The target is ubiquitin-like protein 3: MSSNVPADMINLRLILVSGKTKEFLFSPNDSASDIAKHVYDNWPMDWEEEQVSSPNILRLIYQGRFLHGNVTLGALKLPFGKTTVMHLVARETLPEPNSQGQRNREKTGESNCCVIL

The starting binder is an antibody Fv: VH: DVQLQESGPSLVKPSQTLSLTCSVTGDISDILLWSWIRKFPGNRLEYMGYVIIDGETKYNPSLKSRISITRDTSKNQYYLDLNSVTTEDTATYYCANTIYGYWGQGTLVTVSA VL: DIVLTQSPATLSVTPGNSVSLSCRASQSISSSAHWYQQKSHESPRLLIKYASELESGIPSRFSGSGSGTDFTLSINSVETEDFGMYFCQQNRGRPWTFGGGTKLEIK

Here is the predicted structure of the unmutated complex.
Amino acid sequence: MSSNVPADMINLRLILVSGKTKEFLFSPNDSASDIAKHVYDNWPMDWEEEQVSSPNILRLIYQGRFLHGNVTLGALKLPFGKTTVMHLVARETLPEPNSQGQRNREKTGESNCCVIL
Amino acid sequence: DVQLQESGPSLVKPSQTLSLTCSVTGDISDILLWSWIRKFPGNRLEYMGYVIIDGETKYNPSLKSRISITRDTSKNQYYLDLNSVTTEDTATYYCANTIYGYWGQGTLVTVSA
Amino acid sequence: DIVLTQSPATLSVTPGNSVSLSCRASQSISSSAHWYQQKSHESPRLLIKYASELESGIPSRFSGSGSGTDFTLSINSVETEDFGMYFCQQNRGRPWTFGGGTKLEIK
Repeated sequence: MSSNVPADMINLRLILVSGKTKEFLFSPNDSASDIAKHVYDNWPMDWEEEQVSSPNILRLIYQGRFLHGNVTLGALKLPFGKTTVMHLVARETLPEPNSQGQRNREKTGESNCCVIL
Repeated sequence: DVQLQESGPSLVKPSQTLSLTCSVTGDISDILLWSWIRKFPGNRLEYMGYVIIDGETKYNPSLKSRISITRDTSKNQYYLDLNSVTTEDTATYYCANTIYGYWGQGTLVTVSA
Repeated sequence: DIVLTQSPATLSVTPGNSVSLSCRASQSISSSAHWYQQKSHESPRLLIKYASELESGIPSRFSGSGSGTDFTLSINSVETEDFGMYFCQQNRGRPWTFGGGTKLEIK
């Protein structure tokens, strides 16, 4: 385990709903989908209870907003050489972008919010 | 810097719905979920459930048919509704985020006729 | 449900002495045990997460150890401010559960 983050890389600390964490290094060219795939393929051993059936249901949350799959870390202007916190959750579907507005008090559990928010 | 405050009635009659509000202030940009936890007389704690920032919930199965946790993002408020209460629901209720260790002050709710 | 059994139920100690509090899980929770302190008229305060990670701002006289089913919270040189209830909590399996608590009181 290294305390240094390479100056040309972005260190993500991913936090699960359970509070478990793991850090991964990515480049600014990596998209949210790339990150989900990489984490799925390199699933930490101590996350076994949270294991998912495919990378397609993994979603990243940054500052309270779901990231669209094609958003890159560079587009978020994250600092190089530093650790950025994001959450990783499982969602079987993404909600469609809502052209009519959105109500957060809808029935929960199955309904997913818009990609951003 | 994150602060939580529970509010709601301190006395509820049996068979009614207990409704509580958690008001949150401070920098919550990294907070994924908000929980309700209650402490019974005799110091037993029960994790009631939580709501995630997109509205998804997970409830303790012992409460599943009676509990609802919701949020209002425009007000940074989180709500607990517990239906059909009995005297056994008398407890101090907390809103919390246990991952980061944030807890409200707690509010005692007594269920009695 | 994963049951957390704390012992002893009450622990009397003279300030300056050291103590250990036990939490045992009904099945393995790996390292997903967390420790809280709750003093009278206060909200729970997170002390230790993931068995041994000291929470920021918590005095170093607190420490945690264990994995699997057996976990220990240790307090070296107990201070008068340490008296109160101590709870362990697991988030390995849903529903997330708390132990029954240990009351730490002055001898």

The site spans the target's Val17 to Lys20 turn and the strand residues Ile61, His87 and Val89, flanked by charged Glu49 and Arg91. Binder residues are marked heavy or light and numbered sequentially along each chain; unmarked residues are the target's. All structures and outcomes are computed, not measured. Each step alters the parent, the best design so far.

Heavy Glu56 salt-bridges to Arg91 and light Arg92 to Glu49, light Tyr50 hydrogen-bonds to the Ser18 to Lys20 backbone, and heavy Gly55 has no steady partner. Does heavy G55K+E56D with light Y50R+R92H hurt or help?

It hurts predicted binding, and the model cannot place the variant reliably. Disturbing both salt bridges and the tyrosine's bonds at once may be too much.

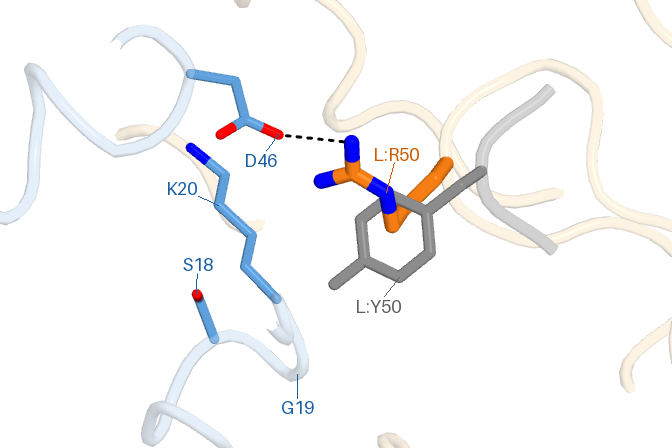
Light Y50R near Ser18, Gly19 and Lys20, with the old side chain gray, the new orange and target residues blue. Each close-up shows one of several predicted models, with close polar atoms joined by dashes; the text goes by what most predictions agree on, which may be fewer bonds.

Heavy Leu32 rests against Val17, His87 and Val89, while heavy Ile99 and light Tyr50 meet Gly19. Would heavy L32P+I99P with light Y50S make the complex more or less stable?

Less stable, by prediction, with an uncertain binding mode. The prolines may distort their loops, and serine offers little packing surface.

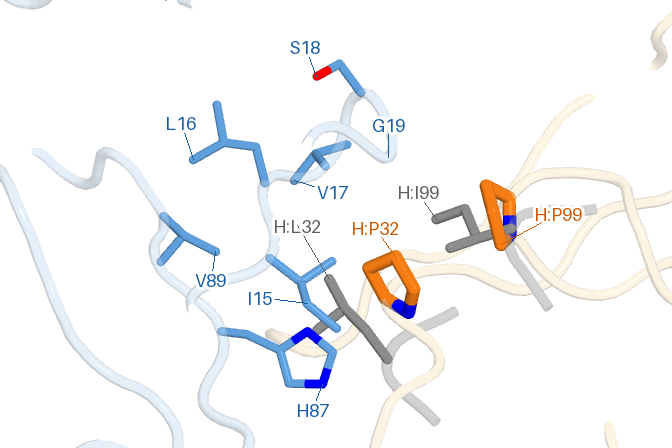
Heavy L32P+I99P near Val17, Gly19, His87 and Val89.

Heavy Tyr50 lies against Val17, and heavy Glu56 pairs with Arg91. Would heavy Y50H+E56T disrupt binding?

Yes, disruption is predicted. No dependable structure emerges, but histidine probably covers the valine less well, and threonine cannot form a salt bridge.

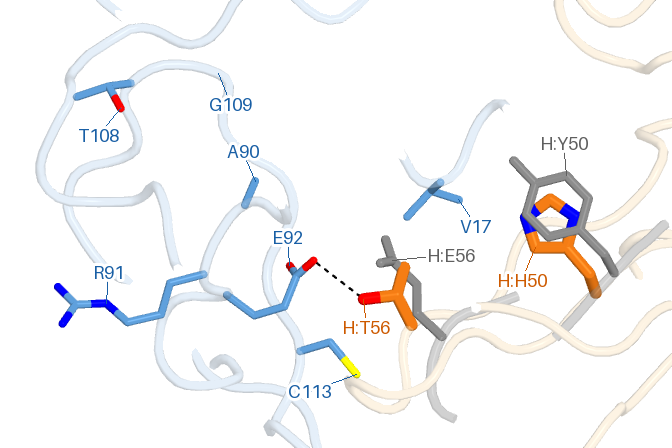
Heavy Y50H+E56T near Val17 and Arg91.

Heavy Leu32 sits on the Val17 patch, and light Arg92 reaches Glu49 but lies near the like-charged Lys20. Heavy Ile31 and light Gly93 lack steady contacts. Does heavy I31V+L32F with light R92Y+G93R do anything to binding?

Yes, it strengthens predicted binding, and this becomes the parent. In a shifted pose, heavy Phe32 also reaches Ile61, light Tyr92 hydrogen-bonds to Lys20 and Glu48, and light Arg93 takes over the Glu49 bridge. Fuller packing and less repulsion may both contribute.

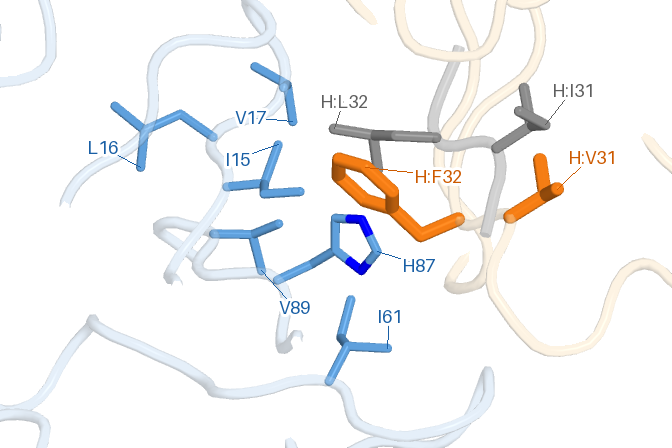
Heavy I31V+L32F near Val17, Ile61, His87 and Val89.

Heavy Ser29 bonds backbone to backbone with Gly64, and heavy Tyr100 hydrogen-bonds to His87. Could heavy S29Q+Y100W boost affinity?

No, predicted affinity falls, and the placement is unclear. One suspect is tryptophan, which is bulkier than tyrosine and lacks its hydroxyl.

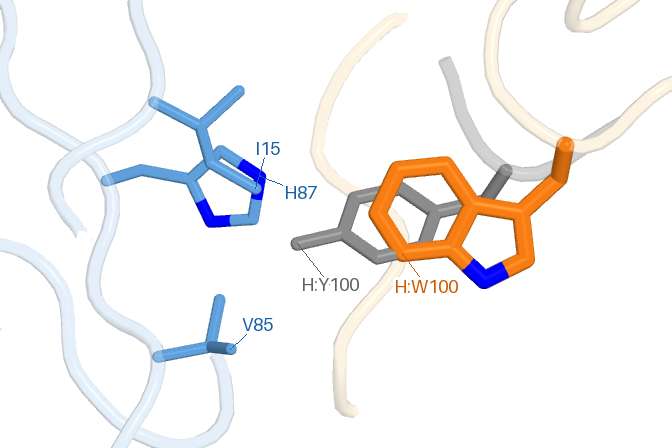
Heavy Y100W near Ile15, Val85 and His87.

Heavy Ile99 touches Val17 and Gly19, while light Tyr92 bonds to Lys20 and Glu48. Does heavy I99F with light Y92E hurt or help?

It hurts badly in the prediction, which settles on no clear pose. The ring may crowd the turn, and glutamate may repel Glu48 and Glu49.

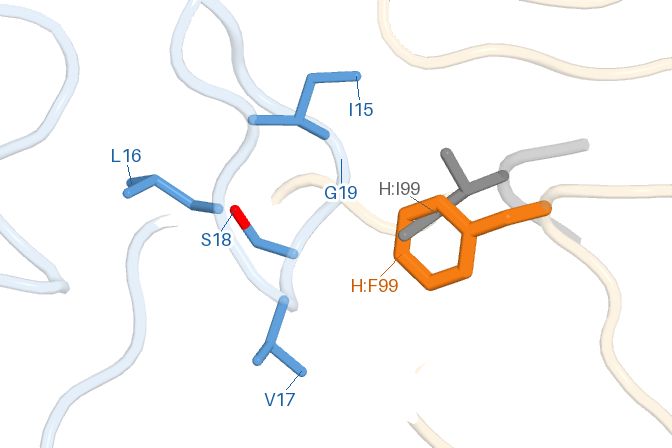
Heavy I99F near Ile15 through Gly19.

Heavy Ser29 holds Gly64, heavy Asp30 grazes His87, and heavy Leu33 meets Val17. Would heavy S29R+D30N+L33I make the complex more or less stable?

More stable, as computed, so all three replacements carry forward. The pose shifts: heavy Arg29 keeps the backbone bond and leans on Gln63, heavy Asn30 gains a backbone hydrogen bond with His87, and heavy Ile33 still meets Val17. The added contacts plausibly explain the gain.

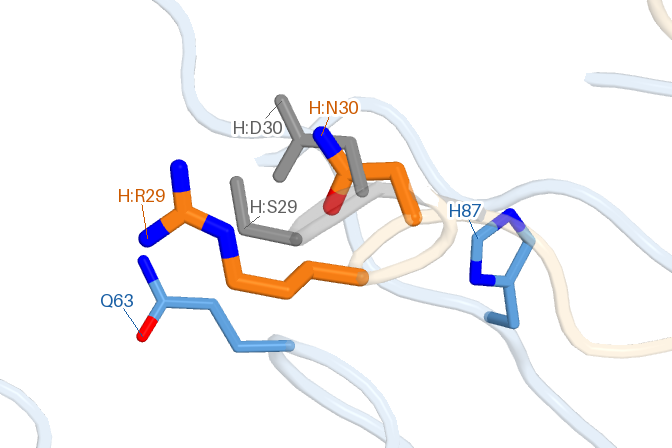
Heavy S29R+D30N near Gln63 and His87.

Heavy Tyr100 hydrogen-bonds to His87, whereas light Arg94 only brushes Glu49. Would heavy Y100F with light R94L disrupt binding?

Yes, severely, in a prediction that leaves the contacts unresolved. The missing hydroxyl may matter, though so may the positive charge lost near Glu49.

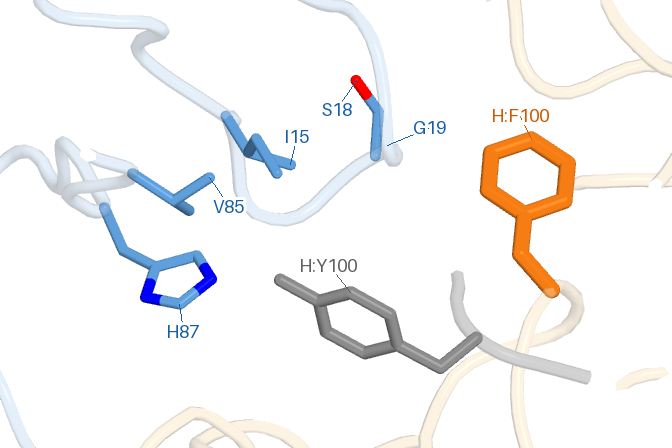
Heavy Y100F, overlaid on the parent's pose, near Ile15 and His87.

Heavy Asp54 touches Phe66 and bridges to Arg91; heavy Lys58 has no steady contact. Does heavy D54P+K58R affect binding at all?

Yes, it greatly weakens predicted binding, with no trustworthy pose. Proline removes a polar side chain and may bend the loop unfavorably.

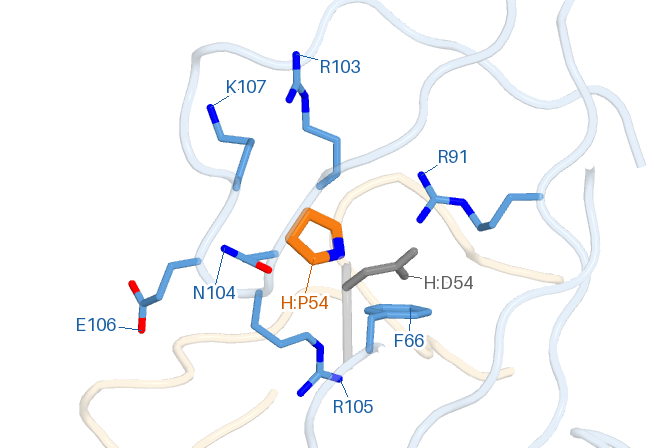
Heavy D54P, overlaid on the parent's pose, near Phe66 and Arg91.

Heavy Ile52 skims Val17 and Val89, and light Asn91 bonds to the Ser18 backbone. Could heavy I52F with light N91D boost affinity?

No, computed affinity drops sharply and the pose is uncertain. Aspartate's side chain cannot donate a hydrogen bond as asparagine's does, and the ring may be too large.

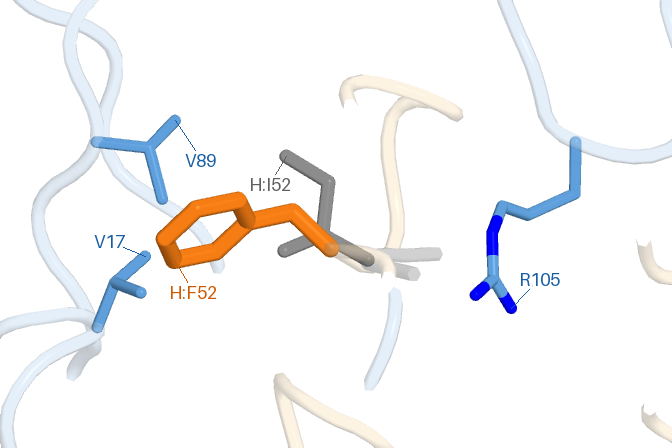
Heavy I52F, overlaid on the parent's pose, near Val17 and Val89.

Heavy Phe32 covers Leu16, Val17, Ile61, His87 and Val89, heavy Asp54 pairs with Arg91, and light Ser30 just reaches Asp46. Does heavy F32N+D54E with light S30K hurt or help?

It hurts predicted binding greatly, leaving no reliable interface. A small polar side chain on that largely hydrophobic patch is the likeliest cause, though this step does not isolate it.

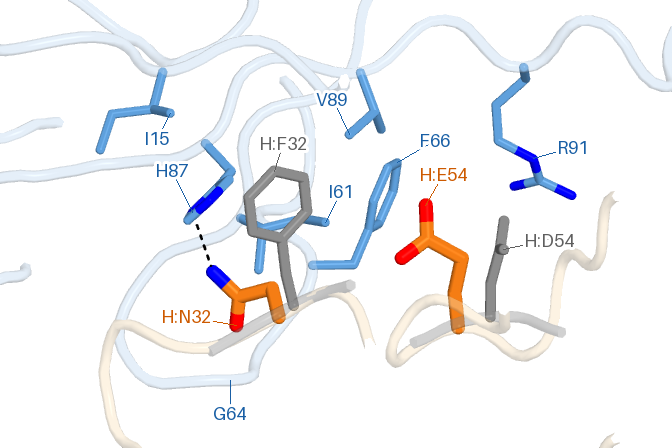
Heavy F32N+D54E near Ile61, Phe66, His87 and Arg91.

Heavy Ile52 makes only glancing contact with Val17 and Val89, as light Ser32 does with Lys20. Would heavy I52L with light S32F make the complex more or less stable?

Far more stable, the model predicts, and this is the new parent. Heavy Leu52 settles against Val17, and light Phe32 against Lys20 and Asp46. Both seem to fill space that was loosely occupied.

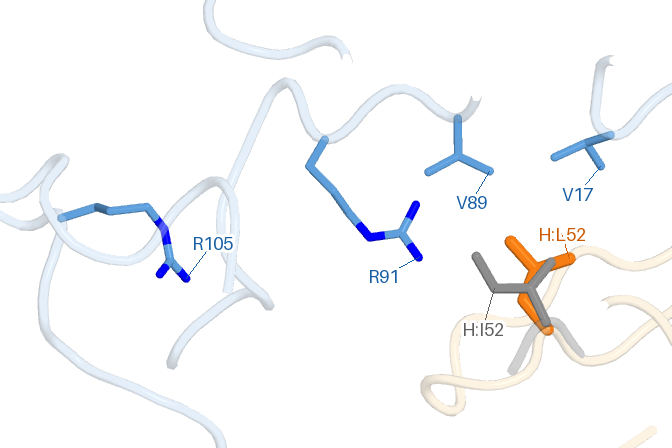
Heavy I52L near Val17, Val89 and Arg91.

Heavy Ile99 now touches Ile15 and Gly19, and light Tyr92 lies against Lys20 and Asp46. Would heavy I99N with light Y92R disrupt binding?

Yes, predicted binding is much weaker. In a shifted pose, heavy Asn99 bonds to the Val17 backbone, and light Arg92 bridges to Glu49 but sits near Lys20. Lost hydrophobic packing and charge repulsion probably outweigh the new bonds.

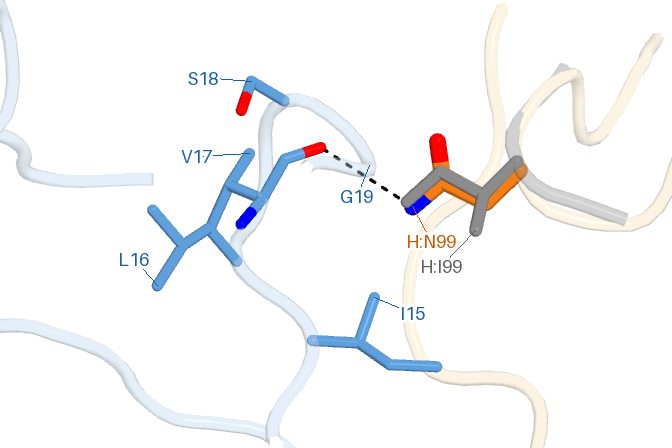
Heavy I99N near Ile15 through Gly19, with the parent overlaid on the new pose.

Heavy Leu52 rests on Val17, and light Ser30 hydrogen-bonds to Asp46. Does heavy L52K with light S30A do anything to binding?

Yes, it weakens modelled binding greatly, and no firm pose results. Lysine would bring charge to a hydrophobic spot, while alanine gives up serine's hydroxyl.

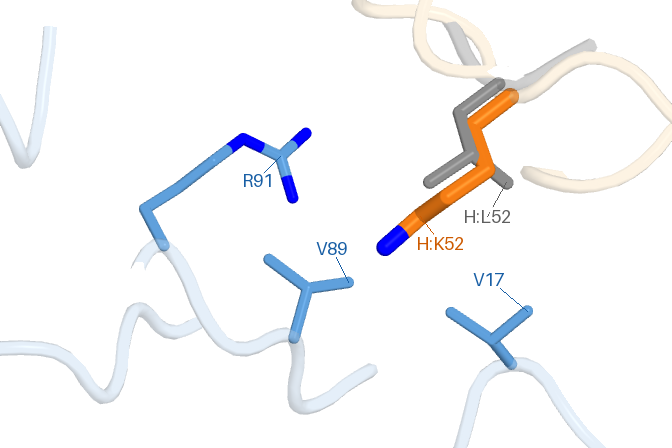
Heavy L52K, overlaid on the parent's pose, near Val17, Val89 and Arg91.

Light Tyr50 bonds to the Gly19 backbone and touches Thr21; light Tyr92 meets Lys20 and Asp46. Could light Y50W+Y92W boost affinity?

No, predicted affinity stays about level, and the parent stands. Light Trp50 keeps Thr21 but loses the Gly19 bond, while light Trp92 keeps Asp46 and a backbone bond to Lys20. Larger rings appear tolerated here, without net benefit.

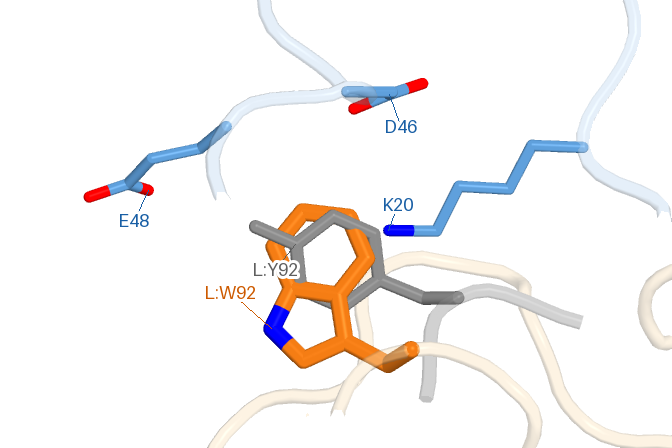
Light Y92W near Lys20, Asp46 and Glu48.

Heavy Asp54 still contacts Phe66 and Arg91, and light Tyr92 Lys20 and Asp46. Does heavy D54N with light Y92N hurt or help?

It helps predicted binding, and both replacements are kept. As the pose shifts, heavy Asn54 trades the salt bridge for a hydrogen bond to the backbone of target Glu92 and contact with Thr93, while heavy Ile53 reaches Pro95. Light Asn92 retains the backbone bond to Lys20, suggesting that the ring is dispensable.

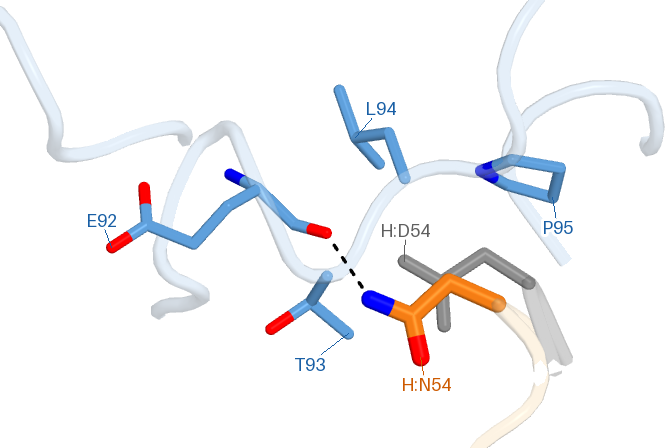
Heavy D54N near target Glu92 through Pro95, with the parent overlaid on the new pose.

Heavy Ile99 lies on Ser18 and Gly19, and light Glu53 salt-bridges to Arg13. Would heavy I99L with light E53R make the complex more or less stable?

Far less stable, by prediction. The pose moves, heavy Leu99 only grazes the turn, and light Arg53 finds no steady partner. Either the changed shape or the reversed charge could be responsible.

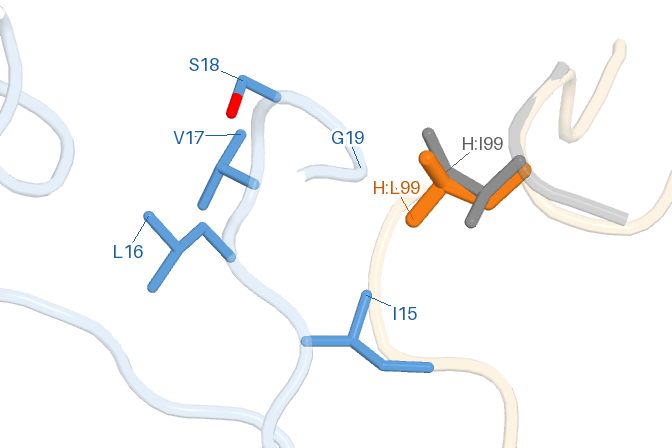
Heavy I99L near Ile15 through Gly19, with the parent overlaid on the new pose.

The best design, with a confidently modelled interface and far better predicted binding than the start, carries heavy S29R+D30N+I31V+L32F+L33I+I52L+D54N and light S32F+R92N+G93R: VH: DVQLQESGPSLVKPSQTLSLTCSVTGDIRNVFIWSWIRKFPGNRLEYMGYVLINGETKYNPSLKSRISITRDTSKNQYYLDLNSVTTEDTATYYCANTIYGYWGQGTLVTVSA VL: DIVLTQSPATLSVTPGNSVSLSCRASQSISSFAHWYQQKSHESPRLLIKYASELESGIPSRFSGSGSGTDFTLSINSVETEDFGMYFCQQNNRRPWTFGGGTKLEIK

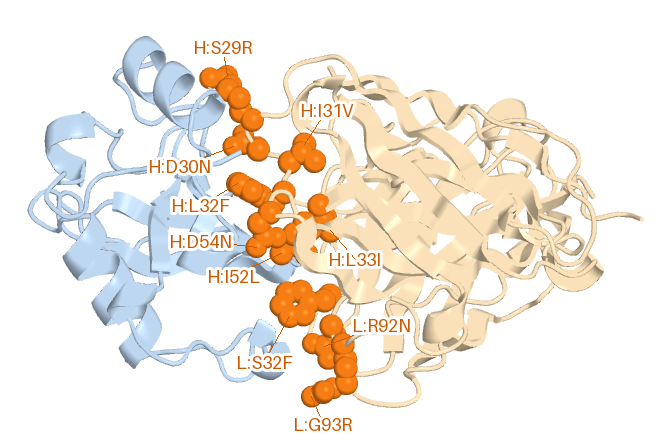
The final complex, target pale blue and binder pale orange, with side chains that differ from the start as orange spheres.

Because replacements come in groups, each position's preference is an inference. Around Val17, Ile61 and His87, the predictions favor hydrophobic side chains, heavy Phe32 and Leu52, with heavy Tyr100 hydrogen-bonding to His87. Along Ser18 to Lys20, they favor packing by heavy Ile99 and light Phe32, an aromatic at light 50, and a hydrogen-bond donor at light 91. At the rim they favor neutral amides at heavy 54 and light 92, light Ser30 beside Asp46, and complementary charges: light Glu53 for Arg13, and light Arg93 and Arg94 for Glu48 and Glu49. They disfavor prolines at the heavy-chain contacts, polar or charged side chains at heavy 32 and 52, and every tested departure from heavy Ile99 and Tyr100.